# Editing a minibinder against a Lactococcus YdhG-like protein

Our target was a YdhG-like domain-containing protein from Lactococcus, or possibly one domain of it. Its site spanned strands and flexible-looking loops, mixing aromatic rings with positively charged arginines.

The target sequence: MKEKRGAGMYISAEEIEDYIAQSPDPQLLRQVTQLVGTVFPEEDLRYFDNGRTFSALAVGSNPHPSPGYEEAGMLNISAQKNYVALYFYGSNVALQERFPKLAIGRGCLRIKNQKFFVKYAEDIRESLKMLSDDKPHDMRD

The starting minibinder, 71 residues long: SNEVSLIISPKFGGLSIDIEIVFPKSMKEALKEAVKDEKGKQLIKDIARKALKDAGEPEPEDIHLEVIDNN

Every structure and binding outcome here was predicted by computation, and none was measured.

At the start, a binder loop lay across the site, with Ile17 against target Phe54 and Tyr87, and Asp18 engaging target Tyr83, Tyr87 and Arg110. A script chose the edits and applied each set to the best design so far, which we'll call the template.

## 1. V22L/E57K

V22L/E57K likely disfavored complex formation, by the prediction. Binder Val22, on the second strand, had only grazed target Gly6, while the binder's loop residue Glu57 had hydrogen-bonded to target Asn50, Thr53 and Tyr69. The variant could not be placed reliably, so we couldn't tell which edit mattered, and the template stayed.

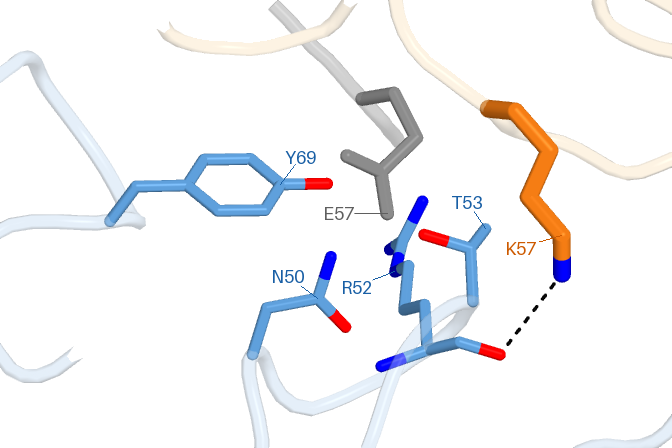
E57K near target Asn50, Thr53 and Tyr69, with the old side chain gray, the new one orange and target residues blue. Dashes in these pictures mark polar contacts in a single prediction; the text counts only contacts that most of the models share.

## 2. L15N/L31Y

Predicted affinity for the L15N/L31Y variant went down sharply. Binder Leu15 had rested against target Phe88 and Tyr89, whereas binder Leu31, in the first helix, had no lasting contact. No convincing complex emerged. A polar asparagine may have suited those aromatic neighbors poorly, though the helix edit could also have contributed.

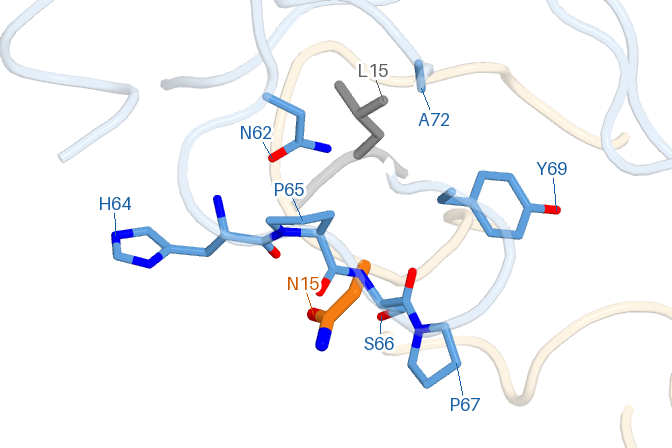
L15N near target His64, Ser66 and Tyr69, with the variant laid onto the template's pose.

## 3. S9N/E57K

Seemingly, the S9N/E57K variant's computed affinity was about the same as the template's. On the binder's first strand, Ser9 had only brushed target Arg106, and asparagine now hydrogen-bonded to it. Binder Lys57 traded the glutamate's network for packing on target Asn50 and a bond to its backbone. So lysine was tolerable here, perhaps because gains at Arg106 offset losses. Neither edit was kept.

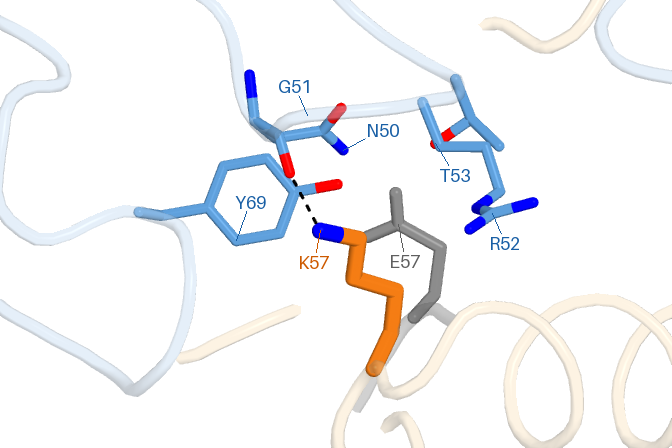
E57K beside target Asn50, Arg52, Thr53 and Tyr69.

## 4. E20I/E66Y/I68N

So, E20I/E66Y/I68N versus the template: the variant was predicted to bind far more weakly. On the binder's strands, Glu20 had hydrogen-bonded to target Asn82, Glu66 had formed a salt bridge with target Arg110, and Ile68 had skimmed target Leu102 and Arg110. Removing acids near an arginine-rich surface may have hurt, but with no dependable pose, that remained a guess.

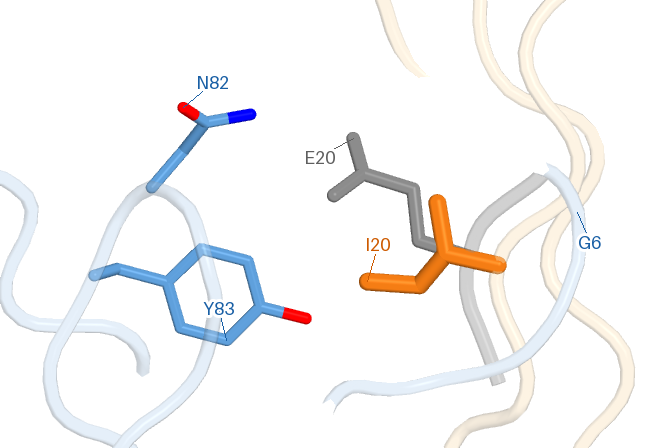
E20I beside target Gly6, Asn82 and Tyr83.

## 5. F12L/E66W

According to the prediction, F12L/E66W made the binder neither appreciably better nor worse at holding the target. In the binder's loop, Leu12 leaned on target Tyr69 as phenylalanine had. Binder Trp66 gave up the salt bridge to target Arg110 and lay against target Gly105. That bridge therefore looked replaceable, at least in this pairing. The starting design remained the template.

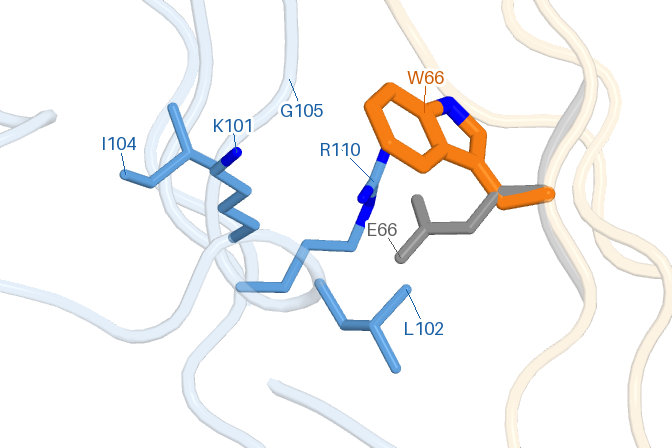
E66W near target Gly105 and Arg110, with the old binder laid onto the new pose.

## 6. I7F/G56S

I7F/G56S likely favored complex formation in the model. On the binder's first strand, Ile7 had scarcely reached target Arg110, but phenylalanine packed against both that arginine and target Tyr83. Binder Ser56 packed on target Arg52, where glycine had made a backbone hydrogen bond. A broad ring plausibly covered the flat tyrosine and arginine groups better, although this variant didn't separate the edits. Both went into the new template.

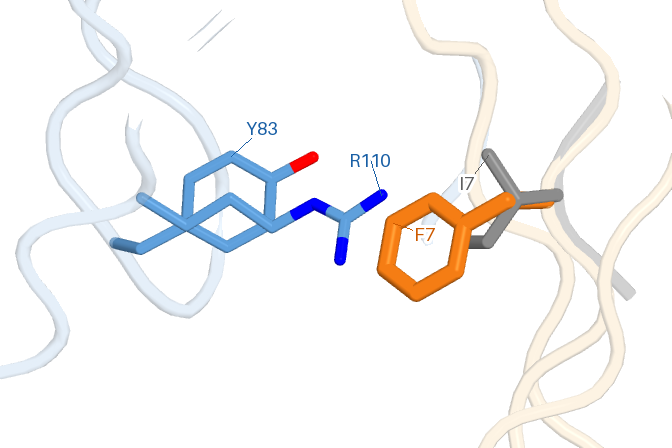
I7F beside target Tyr83 and Arg110.

## 7. F7I/A51V/A55L

Predicted affinity for the F7I/A51V/A55L variant went down. Back as isoleucine, binder position 7 made only glancing contact with target Tyr83 and Arg110. In the binder's second helix, position 51 still had no steady partner, while Leu55 packed on target Thr53, which alanine had merely grazed. This supported a role for the ring at position 7 without isolating it.

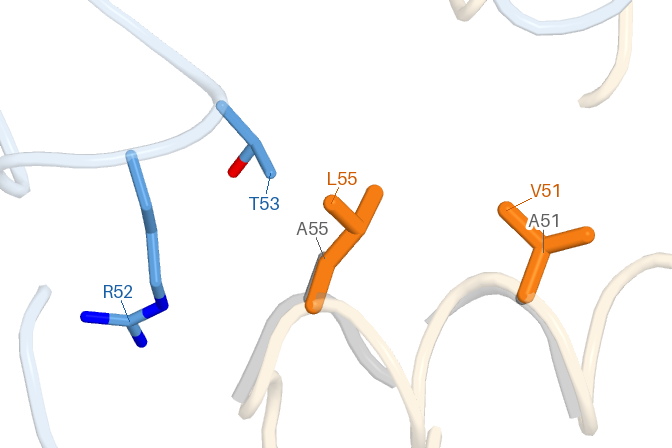
A55L and A51V, shown with target Arg52 and Thr53.

## 8. S16W/D62S

The S16W/D62S variant's modelled affinity, compared with the template's, was seemingly higher. In the binder's loop, Ser16 had touched target Arg106, and tryptophan extended over target Gly107 too. Binder position 62, on the third strand, lost a faint contact with Arg106. Meanwhile, binder Leu15 moved onto target Tyr69, and binder Asp18 gained a hydrogen bond to target Tyr83. Glycine leaves its backbone exposed, which may have suited a flat indole. Both edits were carried forward.

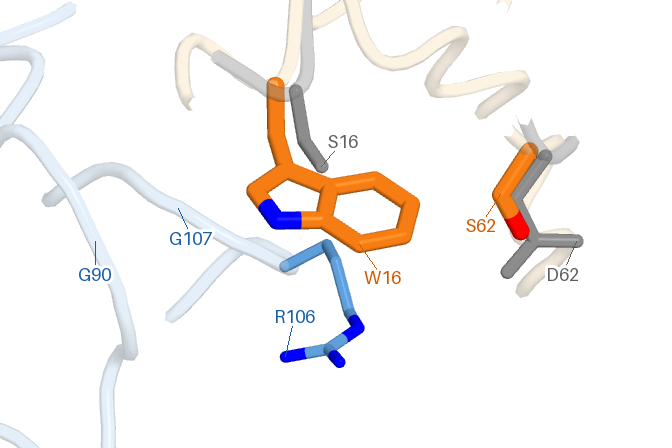
S16W and D62S, shown with target Gly90, Arg106 and Gly107.

## 9. W16S/I17V

So, W16S/I17V against the new template: much weaker binding was predicted. Binder Ser16 kept target Arg106 but lost Gly107, while binder Val17 still met target Phe54, as isoleucine had. Binder Asp18 also lost its bond to target Tyr83 and its packing on Cys108. The missing tryptophan seemed the likelier cause, though the smaller valine wasn't ruled out.

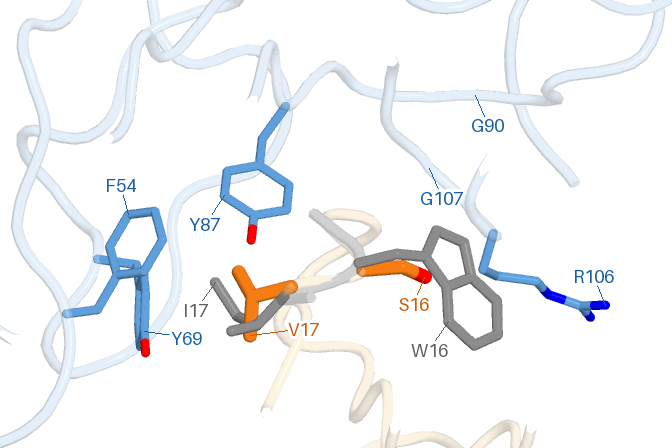
W16S and I17V near target Phe54, Tyr87, Arg106 and Gly107.

## 10. E3K/E57R

According to the prediction, E3K/E57R made the binder worse at holding the target. Binder position 3, on the first strand, had no stable contact either way. Binder Arg57 still packed on target Thr53 but lost the glutamate's hydrogen bonds, and the whole pose shifted. Added positive charge near target Arg52 may have been unwelcome, although lysine had been tolerated here alongside S9N.

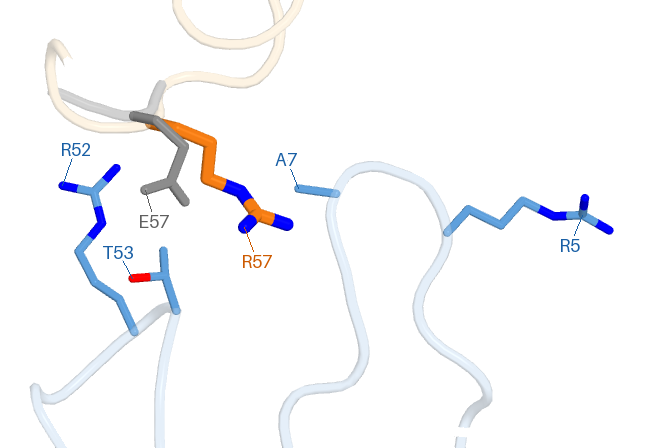
E57R near target Arg52 and Thr53, with the old binder laid onto the new pose.

## 11. K11M/W16S

K11M/W16S likely disfavored complex formation, and by a large predicted margin. On the binder's first strand, Met11 reached target Met139, where lysine had found no steady partner. But binder Ser16 again lost target Gly107, and binder Asp18 lost the same contacts as in variant 9. Seeing this with different companion edits suggested that Trp16 helped seat the whole loop.

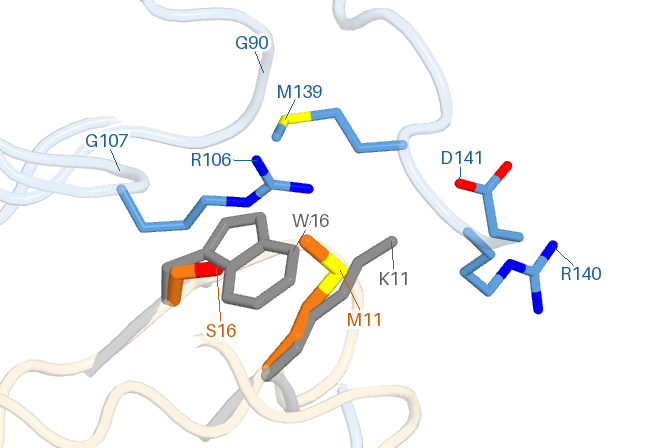
W16S and K11M near target Arg106, Gly107 and Met139.

## 12. F12L/G13L/D18G

Predicted affinity for the F12L/G13L/D18G variant fell steeply. Binder Phe12 had rested on target Ser66 and Tyr69, and the backbone of binder Gly13 had bonded to target Asn62 and Ser66. Binder Asp18 had tied together target Tyr83, Tyr87, Cys108 and Arg110. No trustworthy pose remained. Since F12L had been tolerated earlier, suspicion fell on losing the flexible glycine, the acid, or both.

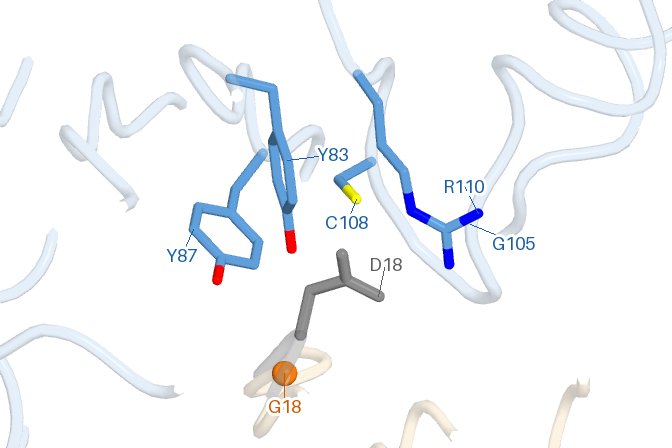
D18G near target Tyr83, Tyr87, Cys108 and Arg110, with the variant laid onto the template's pose.

## 13. G13T/A55Q

Seemingly, the G13T/A55Q variant's computed affinity was far below the template's. Binder Ala55 had only brushed target Arg52 and Thr53, whereas binder Gly13 had supplied those backbone bonds. Branched threonine may have resisted a loop shape open to glycine, but the complex was too uncertain to confirm that or to clear the glutamine.

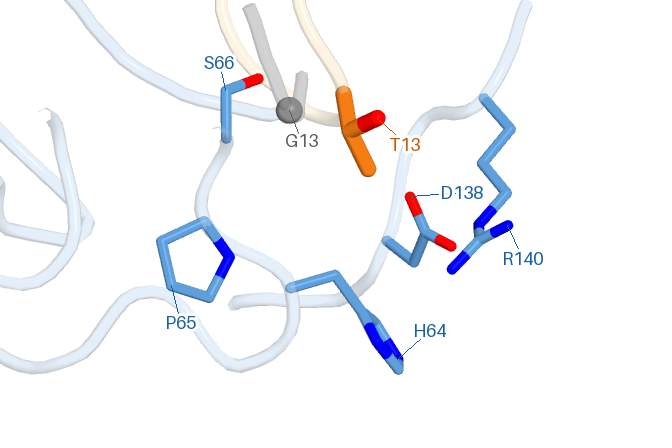
G13T near target His64, Ser66 and Asp138.

## 14. E3W/L15H

So, E3W/L15H versus the template: the variant was expected to bind far more weakly. Binder Glu3 had made no lasting contact, while binder Leu15 had nestled among target Phe54, Tyr69 and Tyr87. As in variant 2, a more polar residue at position 15 came with no clear placement, suggesting that these rings preferred a hydrophobic partner. Neither variant changed that position alone.

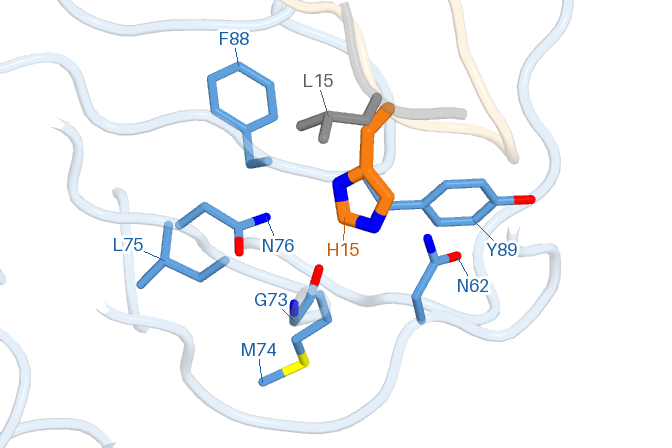
L15H near target Asn76, Phe88 and Tyr89.

## 15. I19Q/E57L/I68A

By the prediction, I19Q/E57L/I68A left the binder worse at holding the target. On the binder's second strand, Gln19 packed on target Gly6 and Ala7, where isoleucine had grazed target Gly8. Binder Ala68 kept contact with target Leu102. Binder Leu57 lay against target Arg52 and Thr53 without the glutamate's hydrogen bonds. That loss may have mattered, though a shift in pose blurred the explanation.

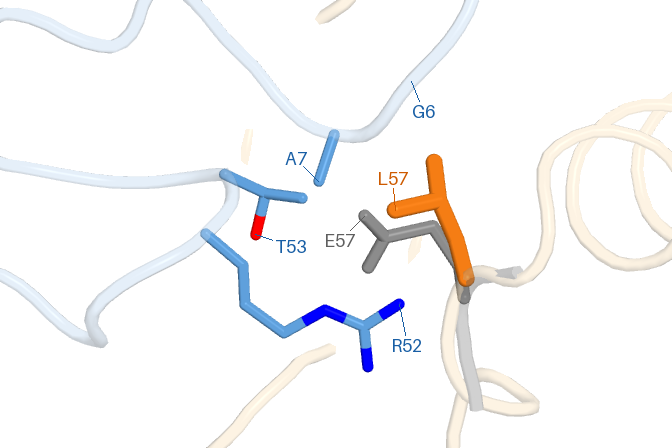
E57L near target Arg52 and Thr53, with the old binder laid onto the new pose.

## 16. K11L/S56G/I68V

K11L/S56G/I68V likely favored complex formation, as modelled. Binder Leu11 gained packing on target Met139, a hydrophobic pairing that lysine had not made. Binder Gly56 kept the backbone bond to target Arg52 but shed serine's packing, and binder Val68 met target Leu102 as isoleucine had. The methionine contact was a plausible contributor, though a similar one hadn't rescued variant 11. All three edits were kept.

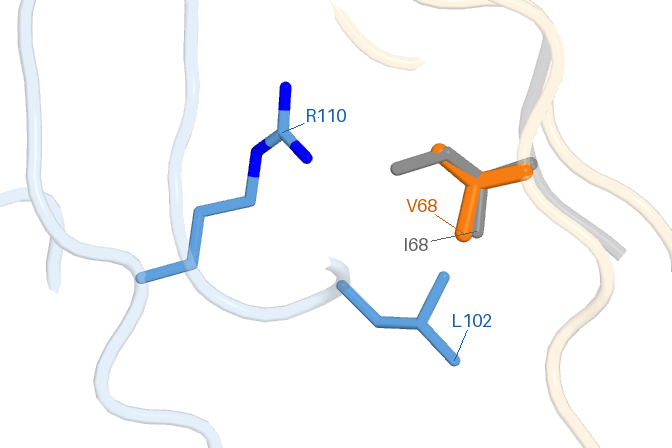
I68V beside target Leu102 and Arg110.

## What this target wanted

Variant 16 was the best overall, predicted to bind far better than the start, and it carried I7F/K11L/S16W/D62S/I68V.

Its sequence: SNEVSLFISPLFGGLWIDIEIVFPKSMKEALKEAVKDEKGKQLIKDIARKALKDAGEPEPESIHLEVVDNN

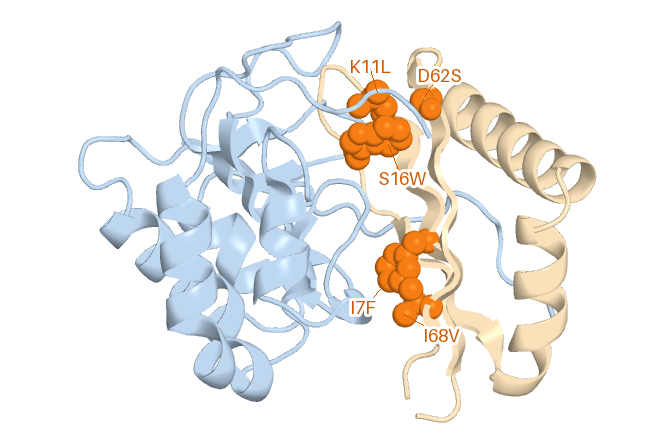
The final complex, with the target pale blue, the binder pale orange and side chains that differ from the start as orange spheres.

The predictions favored an interface built around the binder's loop: glycine at 13, hydrophobic residues at 15 and 17 against the target's rings, tryptophan at 16 over target Arg106 and Gly107, and aspartate at 18 engaging target Tyr83 and Arg110. Around that loop, they favored an aromatic ring at binder position 7, possibly a hydrophobic residue at 11, and glutamate at 57, which finished with its hydrogen bonds plus a salt bridge to target Arg52. Binder positions 12, 56 and 66 appeared more forgiving.

They argued against shrinking binder position 16, making 15 polar or adding bulk at 13, and less clearly against removing the acids at 18, 20 and 57. Because edits always came in groups, each of these preferences remained an inference.